# Reviewing a minibinder for a bacterial protein-glutamate methylesterase

The binder covers a surface of a bacterial protein-glutamate methylesterase where two helices lie beside exposed loops. Aliphatic side chains and a proline form a nonpolar patch there, bordered by a histidine, arginines and polar backbone groups. All structures and binding outcomes here are computed predictions, with no affinity measurements behind them.

Target sequence: MDRQIRDIVVVAASAGGVQALQRLVSQLPADLAATLFVVVHIGTNRPSLLPHLLSRAGPIPAYHPVHGQPIERGRIYVAPPDLHMRLQPGAIHLDRGPKVRHTRPAADPLFESAAATYGARTVGVVLTGGDFDATAGARAIKAQGGLIIVQQPHEAEAPSMPLSALRDDHPDHILHIDDMPSLLVDLAEGM

Starting binder, 63 residues: SFDKVAEGIIDEADKNPKLYKIMIALLTMEGMTNEEFVRKMYEAVKELGGDPDLLELIREYLQ

This is the structural model for those sequences.
């Protein structure tokens, strides 16, 4: 059976994103055959609390990576404060490139670099968000054969980010948070 | 270190829904550094009658 493994999961959120992320990761299995890369846009200078919250909420350990961090399956990498997180083959690149829509980290650098590096392996997940969007990044993922999952707008605390992703590209899935874990497991296994 | 203080704060917040709500609100505020977050959580923990050992850990971190 020919299957496309989709094990590079890039997640973007802003306002309300912490609780949505906690809810998502709490339902993922410990043996998930994928890696998650997370940007939560809540400004430039943030307390480094998010990896602690995600690691406690679910079974998959979460970290702020260092520059050059080797990518390991079954990990959650959270973009550090005031650095863009980009994916390279087998490693994470961190930099202080220009802010994107007034923010660093931002979703598009992560999504675009994942698409360019991993192509059809990439799954983009768009959760709650304010004026920051992942439209360019979502388009890049789709263009490279990846999939886009958007949180159901009625569930989102700040639906403008999910709504922006809907305007220009037809997402492959529009789901409530609680329906995402089973899909992510299936995608990681090539189903 | 921040990691140790962060774990203590989260432990306390898990026991107290008011403290948890404050923690999430501060995490989502723009311009909040680790030090500012810890300082504001210190005041919240103290106001709500939280663990004195946590308060001491926070004081050591803020020095």
């Amino acid at each position: 059976m020919d299957r496309q493994i989709r094990d590079i999961v890039v997640v973007a959120a802003s306002a309300g994103g912490v609780q949505a992320l906690q809810r998502l990761v709490s339902q993922l299995p410990a043996d998930l055959a994928a890696t998650l890369f997370v940007v939560v846009h809540i400004g430039t200078n943030r307390p480094s609390l998010l990896p602690h919250l995600l690691s406690r909420a679910g079974p998959i350990p979460a970290y702020h990576p260092v520059h050059g961090q080797p990518i390991e399956r079954g990990r959650i990498y959270v973009a550090p404060p005031d650095l863009h997180m980009r994916l390279q083959p087998g490693a994470i690149h961190l930099d202080r490139g220009p802010k994107v829509r007034h923010t660093r980290p931002a979703a598009d650098p992560l999504f675009e670099s994942a698409a360019a590096t991993y192509g059809a392996r990439t799954v983009g997940v768009v959760l709650t968000g304010g004026d920051f969007d992942a439209t360019a990044g979502a388009r890049a993922i789709k263009a490279q054969g990846g999939l886009i999952i958007v949180q159901q707008p009625h569930e989102a605390e700040a639906p403008s980010m999910p709504l922006s992703a809907l305007r220009d590209d037809h997402p492959d899935h529009i789901l409530h948070i609680d329906d995402m874990p089973s899909l992510l497991v299936d995608l990681a296994e090539g189903m | 270190s921040f990691d140790k203080v962060a774990e203590g704060i989260i432990d306390e917040a898990d026991k107290n829904p008011k403290l948890y709500k404050i923690m999430i609100a501060l995490l989502t505020m723009e311009g909040m550094t680790n030090e500012e977050f810890v300082r504001k959580m210190y005041e919240a923990v103290k106001e709500l009658g939280g663990d004195p050992d946590l308060l001491e850990l926070i004081r050591e971190y803020l020095q």

The binder's first helix lies along target L49, H52, L53 and R56. Its second and third helices, with the loop between them, meet target V18, Q22 and the stretch from N45 to L49. Every mutation is made in the binder, and each mutant is compared with the reference, the best design up to that point.

## T28Y

Binder T28, in the second helix, only grazes target I42. With tyrosine here, predicted binding is improved, and the mutant becomes the reference. Y28 packs against target A15, V18 and I42 and hydrogen-bonds to the backbone of V18. The longer side chain probably fills space that threonine leaves open, while carrying a hydroxyl out to the target's main chain.

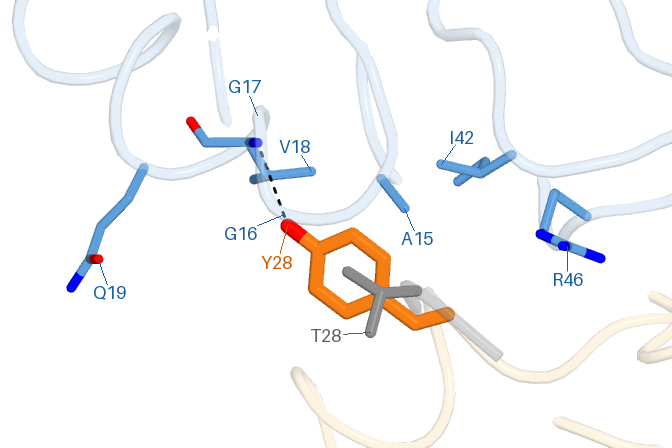
T28Y is shown near target A15, G17, V18 and I42, with the old side chain gray, the new one orange and target residues blue. Dashes in these pictures mark polar contacts in a single prediction; only those that persist from model to model count as bonds in the text.

## E7L

In the first helix, binder E7 rests against target H52, hydrogen-bonds to it and forms a salt bridge with R56. The modelled interaction gets weaker with leucine, so E7 stays. L7 makes only glancing contact with either residue. A hydrocarbon side chain can replace neither polar bond, which likely accounts for the loss.

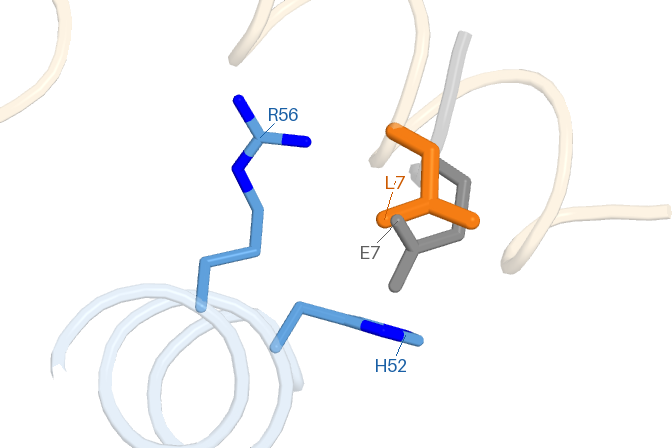
Position 7 carries E7L beside target H52 and R56.

## I10L

Binder I10 sits in the middle of the first helix's contact face, against target L49, H52, L53 and R56. Changing it to leucine leaves predicted binding essentially unchanged, and the reference keeps isoleucine. L10 touches the same residues, suggesting that this site accepts either branching pattern in a nonpolar side chain of this size.

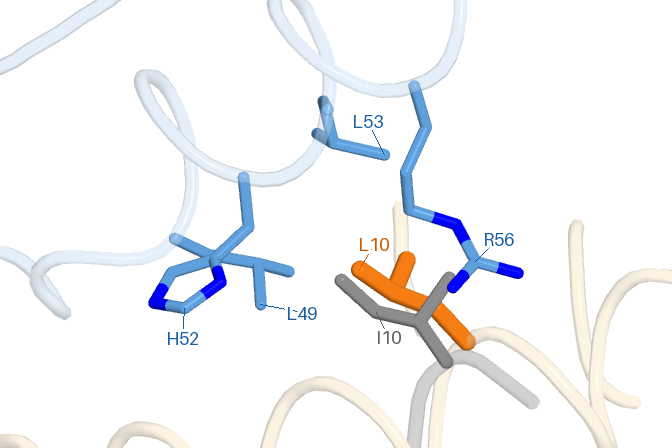
I10L is drawn among target L49, H52, L53 and R56.

## T33R

Binder T33 lies in the loop before the third helix and has no consistent contact with the target. The arginine mutant scores below the reference and is set aside. R33 merely brushes target N45, and the contacts offer no clear explanation for the decline.

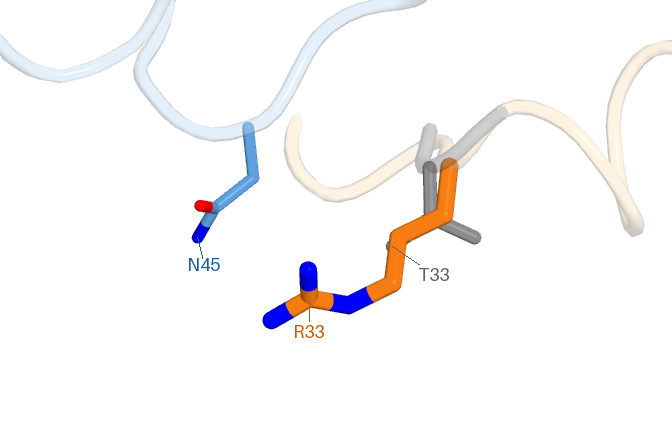
This view shows T33R with target N45.

## E7D

This mutation shortens binder E7, the partner of target H52 and R56, by one methylene while keeping its charge. Aspartate is predicted to diminish binding and is not kept. Like leucine, it hardly reaches either target residue. The position appears to need both a carboxylate and enough length to deliver it.

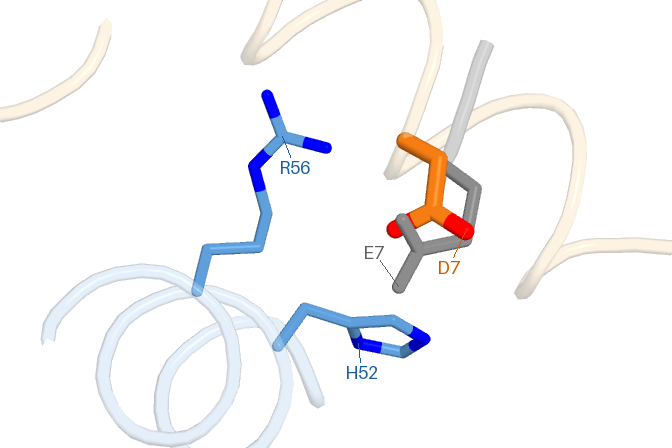
E7D appears alongside target H52 and R56.

## A6M

Binder A6, in the first helix, sets its methyl group against target H52. With methionine in its place, the design is far less likely to bind, by the model, and alanine stays. The mutant yields no reliable bound arrangement, so its contacts cannot be read. One plausible cause is that the helix lies too close to the target to fit a long side chain.

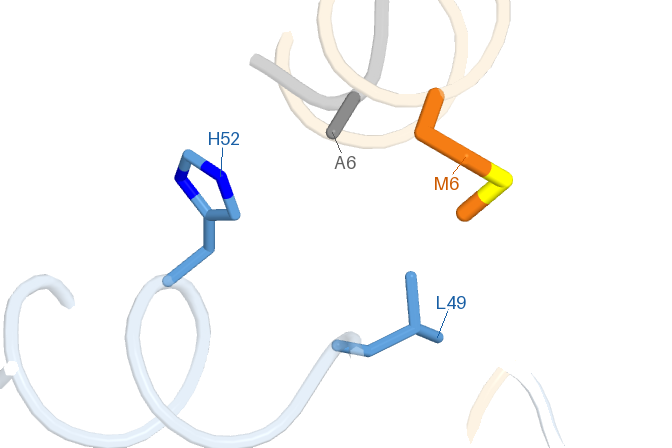
A6M is shown near target L49 and H52.

## A6V

Valine adds two methyl groups to binder A6 where it meets target H52. Predicted binding is reduced, and the reference stands. V6 still packs against H52, but binder F2 loses contact with target S48, and a backbone hydrogen bond between binder G31 and target N45 disappears. Together with the methionine result, this suggests that extra bulk here disturbs how the whole binder sits.

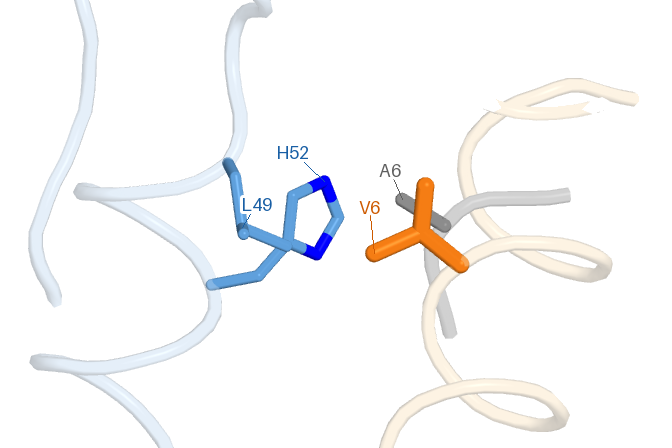
Target L49 and H52 are drawn around A6V.

## D14E

Binder D14, toward the end of the first helix, forms a salt bridge with target R56. The modelled interaction gets stronger with glutamate, which joins Y28 in the reference. E14 makes the same salt bridge, so no new partner explains the gain. Its extra length may allow better geometry, and glutamate generally suits a helix better than aspartate does.

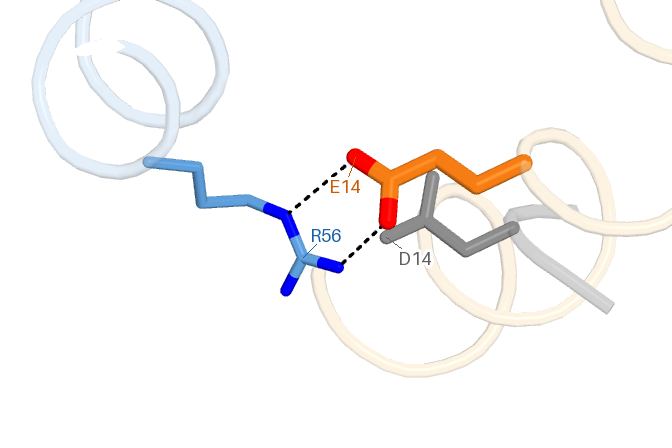
D14E is pictured with target R56.

## N34D

At the start of the third helix, binder N34 hydrogen-bonds to the backbone of target S48. The aspartate mutant scores about level with the reference, so asparagine is retained. D34 preserves that bond, although binder Y28 loses one to the backbone of target G17. Either small polar side chain seems able to serve here.

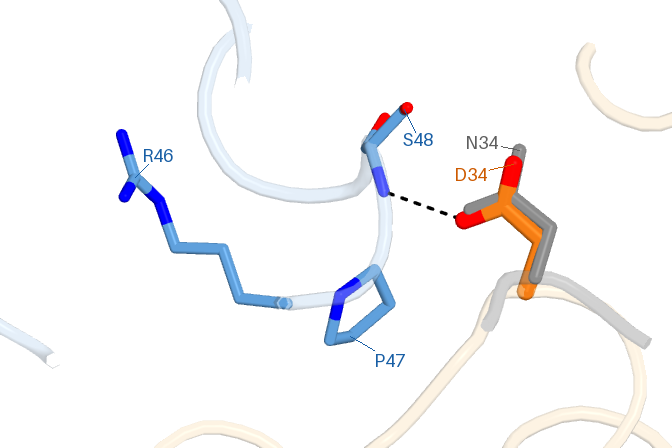
N34D is seen next to target R46, P47 and S48.

## D3F

Binder D3, early in the first helix, lies against target H52 and hydrogen-bonds to it. Phenylalanine is predicted to diminish binding sharply and is discarded. F3 still packs against the histidine, but the hydrogen bond is gone, as is the one from binder E7 to H52. The ring probably disrupts the polar arrangement around H52 in a way that packing cannot offset.

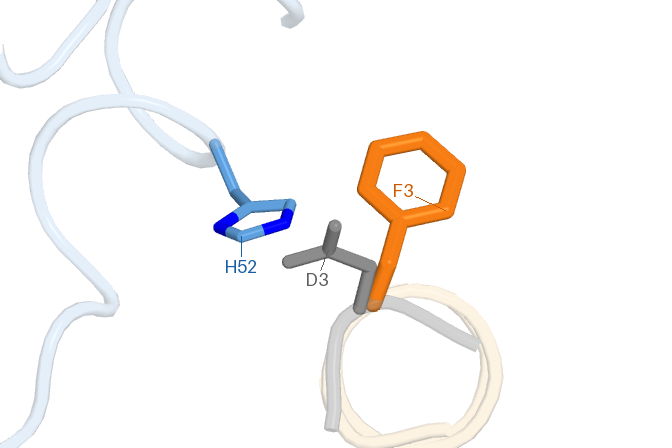
The close-up shows D3F and target H52.

## Y28F

In the current reference, binder Y28 packs against target V18 and I42 and hydrogen-bonds to the backbone of G16, G17 and V18. Phenylalanine removes only its hydroxyl. Predicted binding is reduced, so tyrosine remains. F28 packs against target A15, V18 and I42 but makes none of the hydrogen bonds. The comparison points to a real contribution from the hydroxyl, probably as an anchor to the exposed backbone.

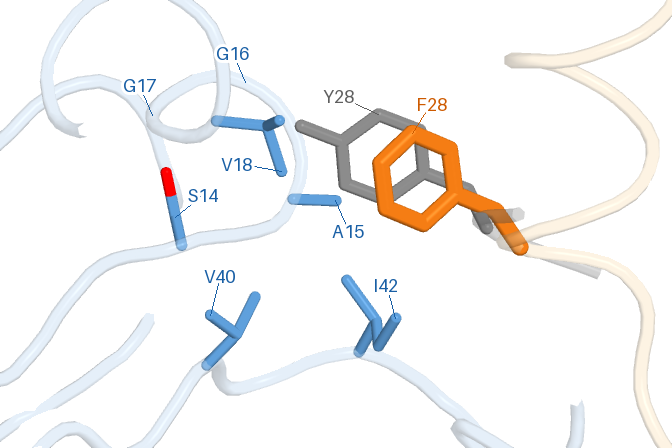
Y28F is displayed with target A15, G16, G17, V18 and I42.

## I10N

Asparagine puts an amide where binder I10 contacts target L49, H52, L53 and R56. The mutant scores far below the reference and is dropped. The model cannot place it on the target with confidence. Since leucine is tolerated, the likely problem is a shorter, polar group facing target leucines that offer it no side-chain hydrogen bonds.

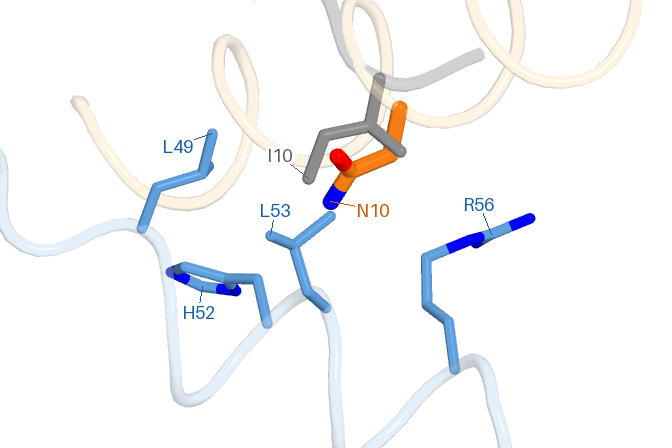
Target L49, H52, L53 and R56 surround I10N.

## L26D

Binder L26, in the second helix, makes no lasting contact with the target. The modelled interaction gets much weaker with aspartate, and leucine is kept. D26 forms a backbone hydrogen bond with target R46, but the binder shifts: its F2, A6 and I10 lose their packing on target S48, H52 and L49, respectively. L26 may support the binder's own fold, which a charge could unsettle.

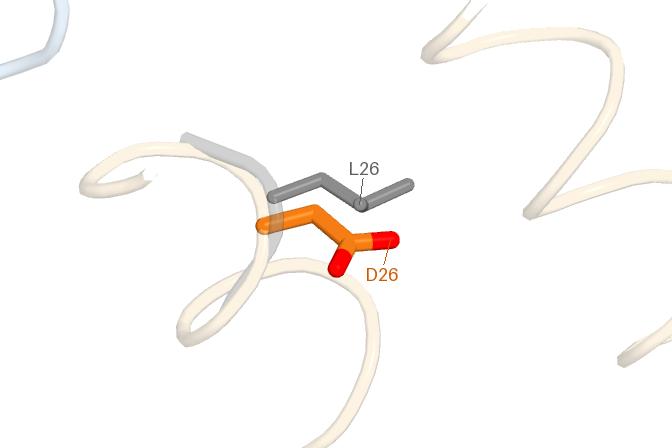
L26D is shown with no target residue near enough to draw.

## L27Y

Binder L27 projects from the second helix onto target V18, P47 and L49. Tyrosine is predicted to boost binding greatly, and it enters the reference alongside E14 and Y28. Y27 keeps those contacts, extends its packing to target R46 and L50, and adds a backbone hydrogen bond with R46. The ring likely fills this mostly nonpolar site more completely, though no mutant separates packing from hydrogen bonding.

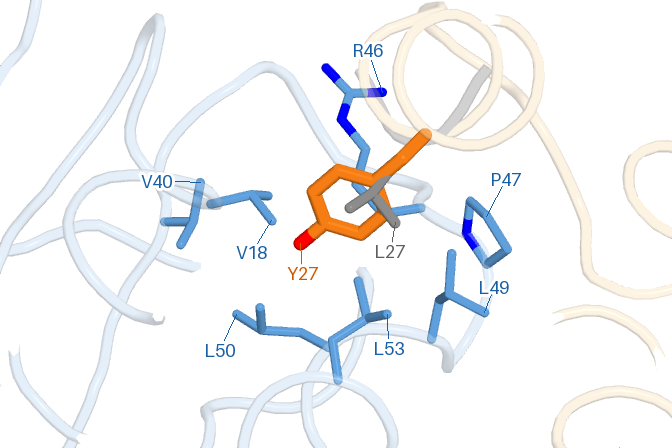
L27Y is drawn amid target V18, R46, P47, L49 and L50.

## N34Y

Tyrosine replaces binder N34, the hydrogen-bond partner of the target's S48 backbone. Predicted binding is greatly reduced, and the mutation is not adopted. No dependable complex emerges to inspect. Given that aspartate is tolerated, the ring may be too large to fit against this loop while preserving the hydrogen bond.

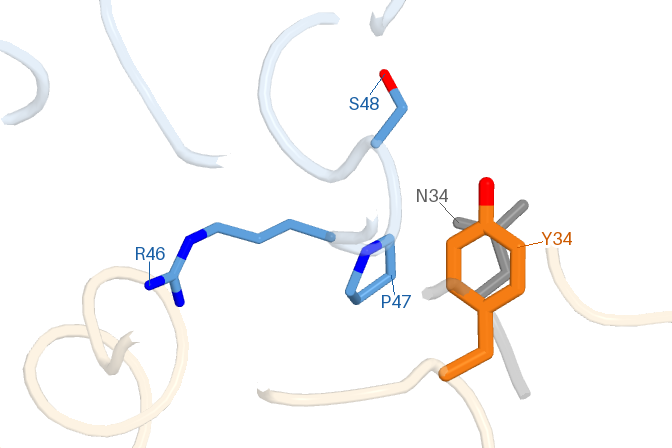
N34Y is viewed beside target R46, P47 and S48.

## The resulting design

The best design overall carries D14E, L27Y and T28Y. Its interface is modelled with confidence, and its predicted binding is far better than that of the starting binder.

Final sequence: SFDKVAEGIIDEAEKNPKLYKIMIALYYMEGMTNEEFVRKMYEAVKELGGDPDLLELIREYLQ

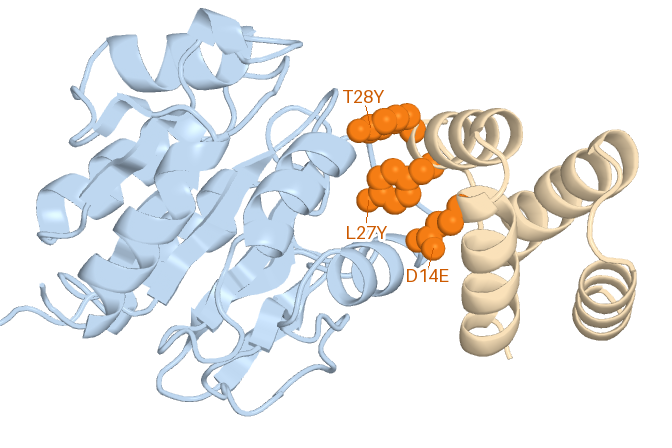
The whole final complex shows the target in pale blue, the binder in pale orange and the side chains that differ from the start as orange spheres.

## What this target wants

The predictions favor tyrosines at binder positions 27 and 28, the first filling the site around target V18, P47, L49 and L50, and the second offering its hydroxyl to the backbone of G16 through V18. They also favor isoleucine or leucine at position 10, against target L49 and L53.

Around target H52 and R56, the model prefers acidic side chains of suitable reach: aspartate at binder position 3 and glutamate at 7 and 14. Position 6 does best as alanine, and position 34 as asparagine or aspartate against the target's S48 backbone. Binder F2, D11, Y20, M23, M29, M32 and F37 also make contact, but their preferences are untested.

The predictions argue against bulk at binder positions 6 and 34, a polar amide at 10, and loss of the polar contacts at 3, 7 and 28. They also disfavor aspartate at 26 and arginine at 33, even though the original residues there have no regular contact with the target.